User: The target is thioredoxin from a Thermoplasmatota archaeon.

Target sequence: MTDEELVTTVTDDDYEDILEDNECVVFDFWATWCSPCIQMDPIIEGLAEEYNDKVKFGKINIENNSEVPSRFSVQSLPSFLFFKDGEIVKKERGALSKEEFEEKLKKNFDL

Starting nanobody, numbered sequentially along the chain: EVQLVESGGGVVQPGGSLRLSCVASRIDISGLAMAWYRQTPGNQRDWLATILPDGNTYYADSVKGRFTVSRDNAKNTVYLQMNSLRPEDTALYYCRDFKYGYWGQGTLVTVSS

Predicted structure:
Amino acid sequence: MTDEELVTTVTDDDYEDILEDNECVVFDFWATWCSPCIQMDPIIEGLAEEYNDKVKFGKINIENNSEVPSRFSVQSLPSFLFFKDGEIVKKERGALSKEEFEEKLKKNFDL
Amino acid sequence: EVQLVESGGGVVQPGGSLRLSCVASRIDISGLAMAWYRQTPGNQRDWLATILPDGNTYYADSVKGRFTVSRDNAKNTVYLQMNSLRPEDTALYYCRDFKYGYWGQGTLVTVSS
């Protein structure tokens, strides 16, 4: 059974494997009490579907995972970190439109 | 029975600072995530900042760098330090606990020239 989520749930315990296993990764940092984070969900899911063969999307709940946000100095929500070949290439803070997000995917990942 | 009481609001000029306090009674905040929200007329309450039990803090992008949430568990109090205030920061400010979901009554902040 192939039941891979379009947006993978990522934790303190597995984020390094996600970065090792995927050339282009976006991490979405969120919390249940962050309404602009929740409002981004349909945009991120749509982009994850459109780019599923090129970009790995992961979401990190900062309520239950403190190591990843600390390591990358994430202190505002939502935040999106773009990784290429295991290295961060861009940090975006705040909500983005679908068009803005897509532009950043293409620019940062050379799509 | 449980009460969260905000104070410290007032009128201030743009660029000014205010420090809000939220004093809790009949609930021990030391093990709780606590947050600040604000509300303008006709709108939903907007999340601003959260402080977790371990001391980690998170901010909405609109206030990051200008607002600082902190707590004093010995006084059962949460603070919001607001700097570089702008007219769009004018709102009723609320604190909230994330375990039981209590809200305070709010304290009004008005930023006008």

Reply: Every structure and verdict on binding here is a prediction from a modelled interface, not a measurement.

User: What does L52M do to the binder?

Reply: It underperforms the starting design by a wide margin in silico. L52, in CDR2, only grazes the target's I62, and with methionine the complex cannot be modelled reliably. So slight a contact does not explain the drop. The start remains the incumbent.

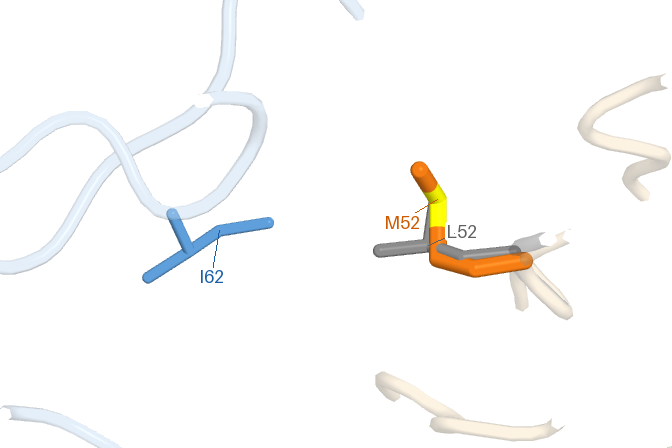
L52M overlaid on the earlier pose near I62, with the old side chain gray, the new one orange and target residues blue. Only one of the repeated predictions is pictured each time, with dashes for its possible hydrogen bonds; the description keeps to bonds found in a majority of the models.

User: How about Y59N+F98D?

Reply: The pair is predicted to be harmful and is dropped. N59 in CDR2 keeps the backbone hydrogen bonds to the target's Q75 and L77, and D98 in CDR3 still lies against its W33. However, binder framework residue K64 leaves Q75 and sits near the target's R93, another positive charge. That repulsion, or a carboxylate beside the tryptophan ring, may be the cost.

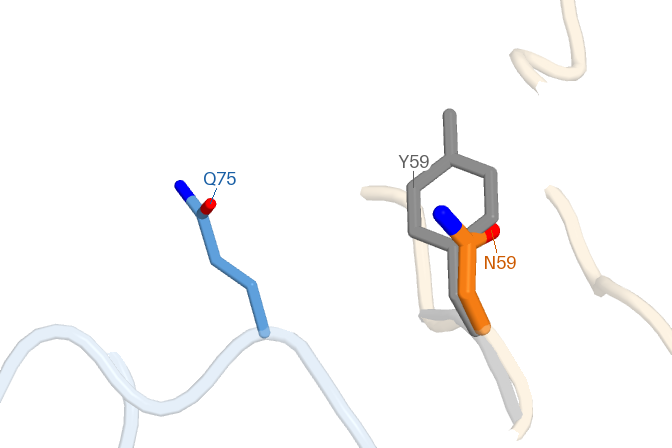
Y59N shown with target residue Q75.

User: And T57H+Y58L?

Reply: This design underperforms badly in silico. In CDR2, T57 merely brushes the target's Q75, whereas Y58 rests against its I62, P69, Q75 and L77. The variant has no dependable pose. Losing the broad ring is the likelier cause, though the pair cannot prove it, and the incumbent stands.

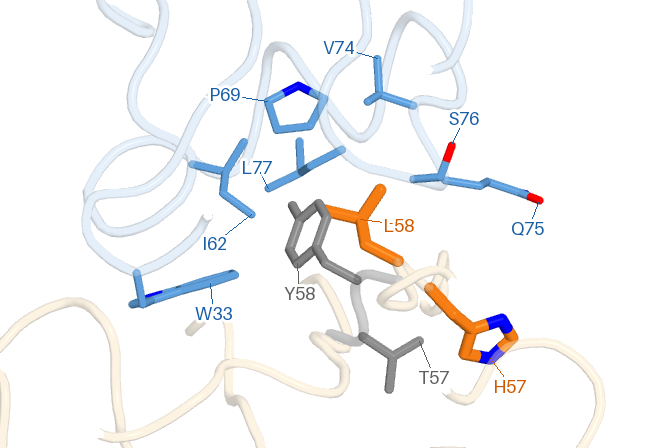
Y58L and T57H shown with target residues including I62, P69, Q75 and L77.

User: What happens with D54G+F98H?

Reply: It far outperforms the start in silico and becomes the incumbent. CDR2 position 54 has no lasting target contact before or after. H98 lies against the target's W33 as phenylalanine did, and adds a hydrogen bond to it. A flat ring with polar nitrogens plausibly suits tryptophan, which offers both an aromatic face and an NH group, but D54G could also contribute.

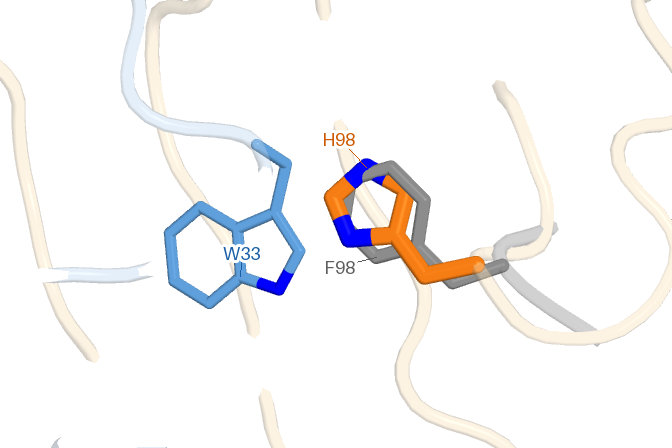
F98H shown with target residue W33.

User: What about T50I on that background?

Reply: The mutation is predicted to be helpful and is carried forward. Both side chains at this CDR2 position touch the target's W33, but isoleucine replaces a hydroxyl with more hydrocarbon, probably a better match for the ring. Elsewhere, binder framework residue D61 gains a backbone hydrogen bond to the target's L77, while the binder's Y58 loses contact with L77.

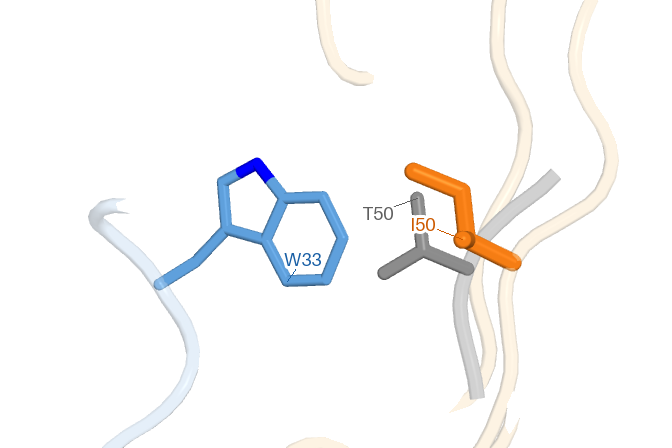
T50I shown with target residue W33.

User: How does D28P+L52M+N56V fare?

Reply: It outperforms the incumbent in silico and takes its place. CDR1 position 28 stays clear of the target. In CDR2, M52 grazes the target's I62, which leucine no longer reached, and V56 gives up asparagine's faint contacts with its S66 and S70. The binder's K64 gains a hydrogen bond to the target's Q75. No single mutation can take the credit, and since L52M alone was predicted to be very damaging earlier, its effect seems to depend on context.

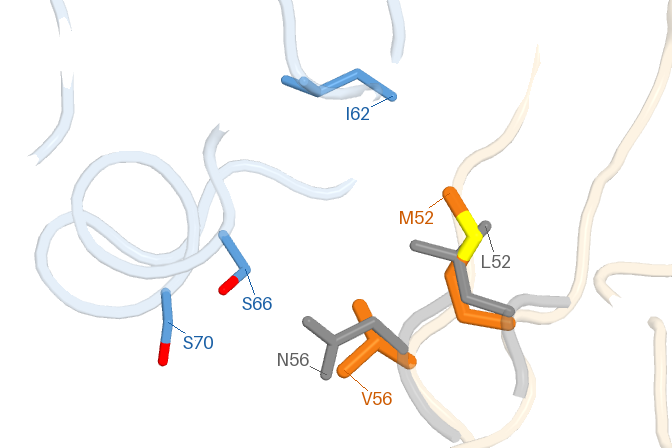
N56V and L52M shown with target residues I62, S66 and S70.

User: What is the verdict on I50F+Y59N?

Reply: The prediction is strongly damaging, so neither is kept. F50 still meets the target's W33, but N59 loses the backbone hydrogen bonds to its Q75 and L77, and the binder's K64 lets go of Q75. Asparagine kept those backbone bonds in an earlier design, so the bulkier F50 may be pushing the partners out of register.

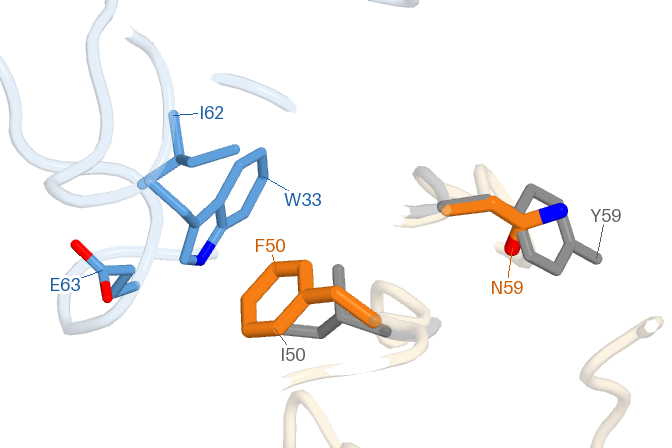
Y59N and I50F with target residues W33, I62 and E63, the old binder overlaid on the new pose.

User: And I50F+Y58W+Y59G?

Reply: It underperforms heavily in silico. The binder docks differently, with F50 reaching the target's I62 and E63 as well as W33. W58 touches the target's W33, I62, S76 and L77 but not tyrosine's partners P69 and Q75, and G59 loses the backbone pairing. The larger rings find new contacts, apparently at the expense of a better arrangement.

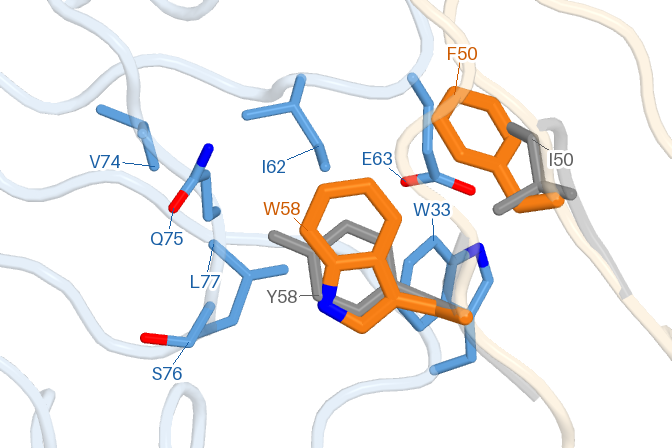
Y58W and I50F with target residues including W33, I62, E63 and L77, the old binder overlaid on the new pose.

User: What does Y58R+Y59W+H98Y give?

Reply: It is predicted to be very harmful, and no credible pose emerges. It alters three anchors at once: Y58 against the target's I62, P69 and Q75, Y59 along its backbone, and H98 on its W33. The blame cannot be divided among them.

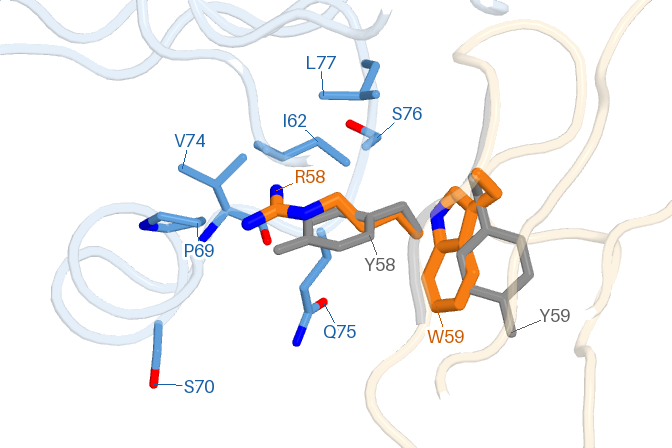
Y58R and Y59W overlaid on the earlier pose, with target residues including I62, P69, Q75 and L77.

User: What about H98R alone?

Reply: Arginine underperforms histidine by a large margin in silico, so H98 stays. R98 still lies against the target's W33. Arginine can stack on tryptophan, but its long, charged side chain may fit this spot less well than a compact ring.

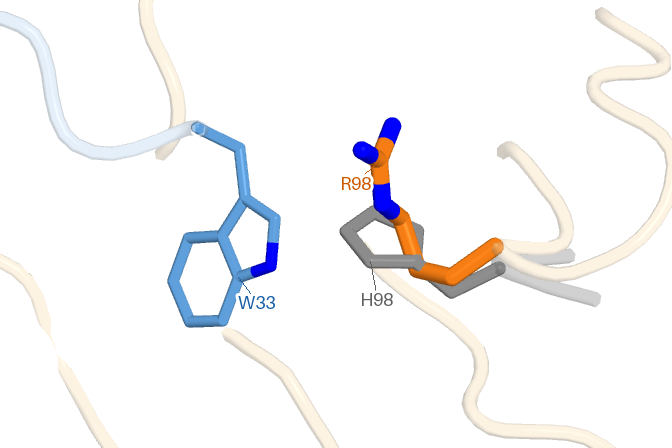
H98R shown with target residue W33.

User: How does T57F+Y59Q compare?

Reply: It is predicted to be harmful and is set aside. F57 brushes the target's Q75 just as threonine did, and Q59 keeps the backbone hydrogen bonds. The binder's K64, though, loses its hydrogen bond and packing with Q75 and moves against the target's R93. K64 also left Q75 in both designs with Y59N, so the tyrosine may help position it.

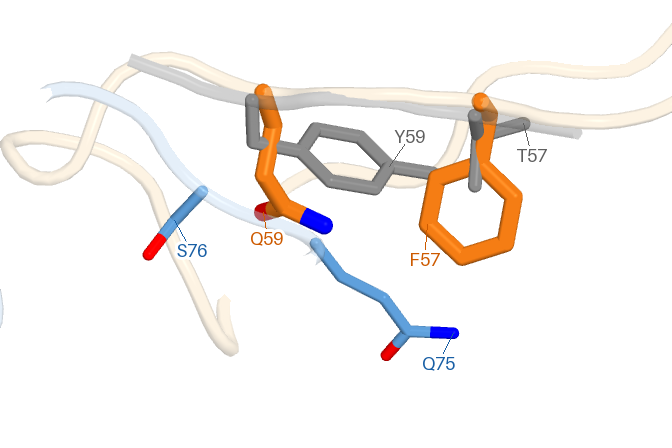
Y59Q and T57F shown with target residues Q75 and S76.

User: And M52V+T57N+Y59E?

Reply: This one falls far short, underperforming the incumbent in silico. V52 loses a faint contact with the target's I62, N57 still skims its Q75, and E59 keeps the backbone pairing. These small differences do not explain the size of the loss, but preserving the backbone bonds is evidently not enough.

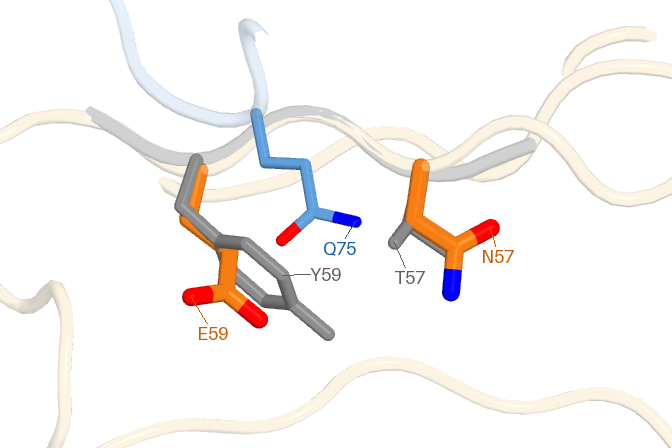
Y59E and T57N shown with target residue Q75.

User: What does H98F, a return to the starting residue, do?

Reply: Reverting is predicted to be highly damaging. Both rings rest on the target's W33, so contact alone does not distinguish them, and histidine's smaller size or polarity may matter. This single mutation supports the idea that F98H contributed to the earlier gain with D54G.

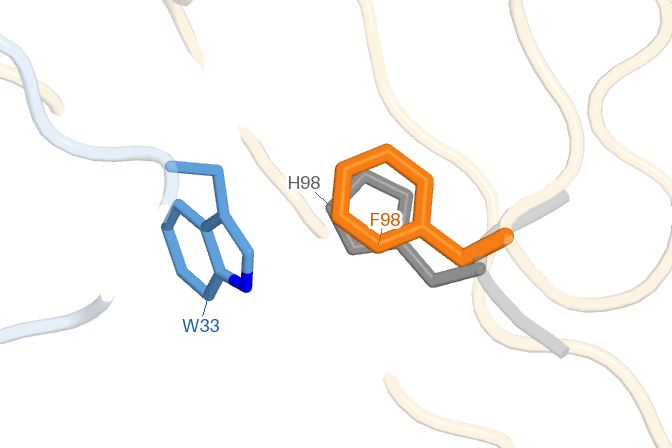
H98F shown with target residue W33.

User: How about Y58Q+Y59F?

Reply: The pair underperforms severely in silico and yields no trustworthy pose. Y59F removes only a hydroxyl, while Y58Q removes the ring lying on the target's I62, P69 and Q75. Y58Q is the stronger suspect, though it is not isolated here.

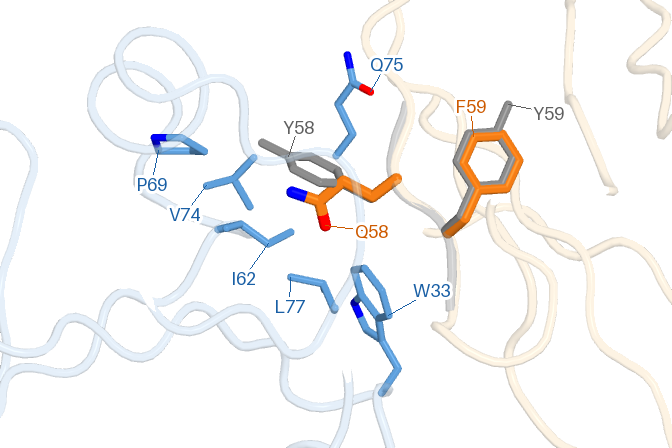
Y58Q and Y59F overlaid on the earlier pose, with target residues including I62, P69, Q75 and L77.

User: What happens with I50W+H98L?

Reply: Together they are predicted to be very damaging, and the binder cannot be placed with any certainty. I50 and H98 both contact the target's W33. Tryptophan may crowd that site, while leucine lacks histidine's ring and polarity. Either could be responsible.

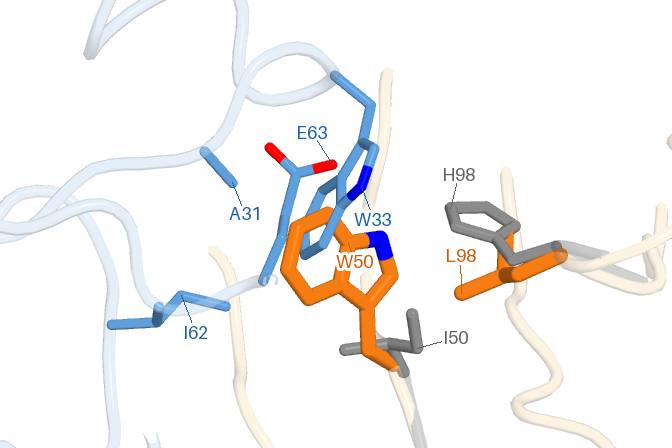
I50W and H98L overlaid on the earlier pose, with target residues A31, W33, I62 and E63.

User: And Y58K by itself?

Reply: It underperforms drastically in silico, leaving no reliable pose. This isolates position 58. A flexible, charged lysine is probably a poor substitute for a flat ring on the target's nonpolar I62 and P69.

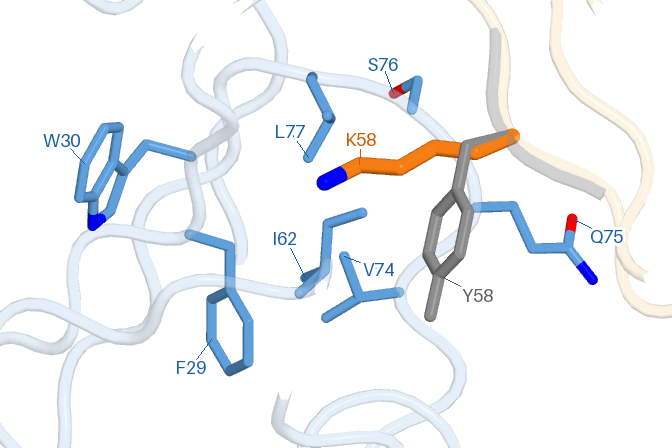
Y58K overlaid on the earlier pose, with target residues including I62, V74, Q75 and L77.

User: What about the opposite charge, Y58D?

Reply: That is also predicted to be very harmful, again without a dependable pose. Aspartate is short and costly to strip of water, so it is unlikely to replace tyrosine against the target's I62, P69 and Q75. With both charges faring badly, the position seems to need tyrosine's shape and nonpolar surface.

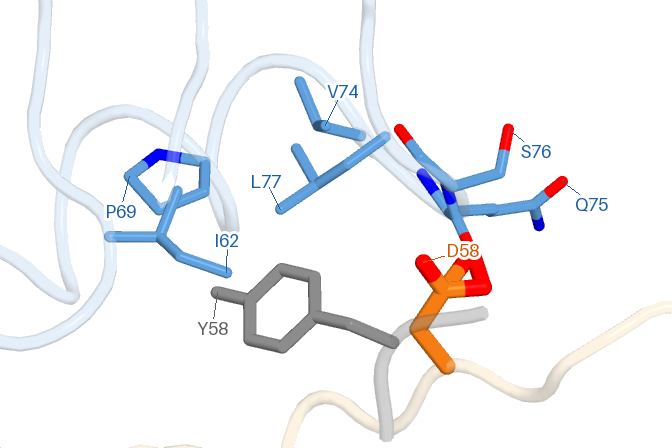
Y58D shown with target residues including I62, P69, Q75 and L77.

User: How does M52W+Y58N+Y59M do?

Reply: In silico it greatly underperforms, and its placement is uncertain. It adds bulk where M52 grazed the target's I62, removes the Y58 ring and changes the residue that pairs with the target's backbone. Losing Y58 might suffice, but the mutations cannot be separated.

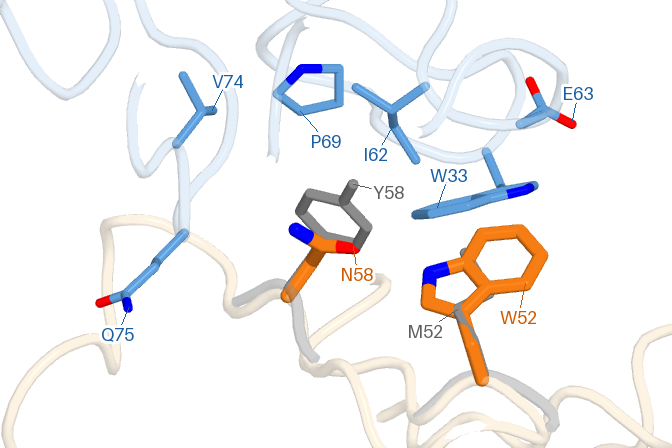
M52W and Y58N overlaid on the earlier pose, with target residues including W33, I62, P69 and Q75.

User: And H98I?

Reply: Isoleucine here is predicted to be strongly harmful, so the incumbent holds. I98 still touches the target's W33. The binder's Y58 regains contact with the target's L77, but the binder's D61 loses its backbone hydrogen bond to that residue. A branched side chain may shift how the nanobody sits.

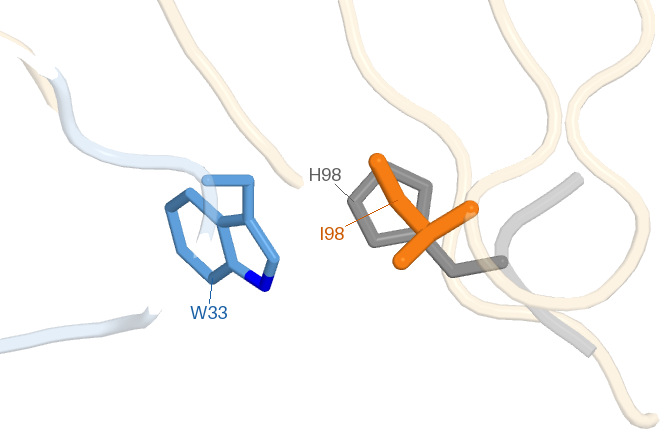
H98I shown with target residue W33.

User: Which design is best overall?

Reply: The incumbent, carrying D28P+T50I+L52M+D54G+N56V+F98H, far outperforms the start in silico and has a confidently modelled interface.

Final sequence: EVQLVESGGGVVQPGGSLRLSCVASRIPISGLAMAWYRQTPGNQRDWLAIIMPGGVTYYADSVKGRFTVSRDNAKNTVYLQMNSLRPEDTALYYCRDHKYGYWGQGTLVTVSS

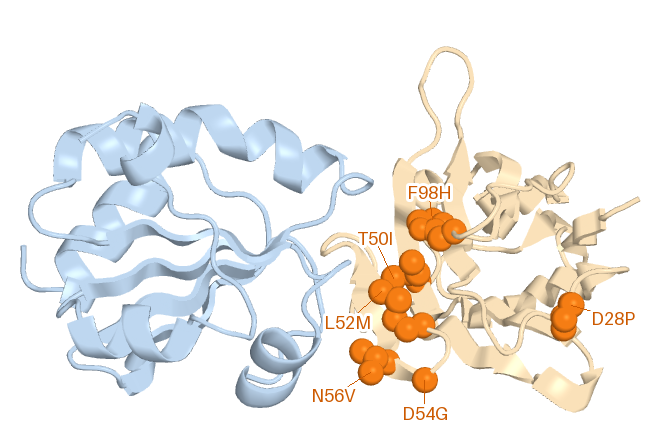
The whole final complex, with the target pale blue, the binder pale orange and side chains that differ from the start as orange spheres.

User: What does this target want from a binder?

Reply: The predictions favor enclosing the target's W33 with the binder's W47, I50 and H98. Framework residue W47, never varied, also touches the target's C34 and L77. Position 50 does best with a medium-sized hydrophobic side chain, and designs with aromatic rings there fare poorly, though always alongside other mutations. At 98, histidine beats arginine, phenylalanine and isoleucine, even though its hydrogen bond to W33 is not evident in the final model.

The target's I62, P69 and Q75 favor tyrosine at binder position 58. Every design replacing it does much worse, including those with a charge there as the only change.

Along the target's Q75 to L77 stretch, the models favor backbone hydrogen bonds from the binder's Y59 and D61, with its K64 hydrogen bonding to Q75 and its D61 also resting on the target's R93 and G94. Tyrosine is the safest choice at 59, although it was never changed alone. The predictions argue against crowding W33, removing the Y58 ring, or letting K64 drift from Q75 toward R93.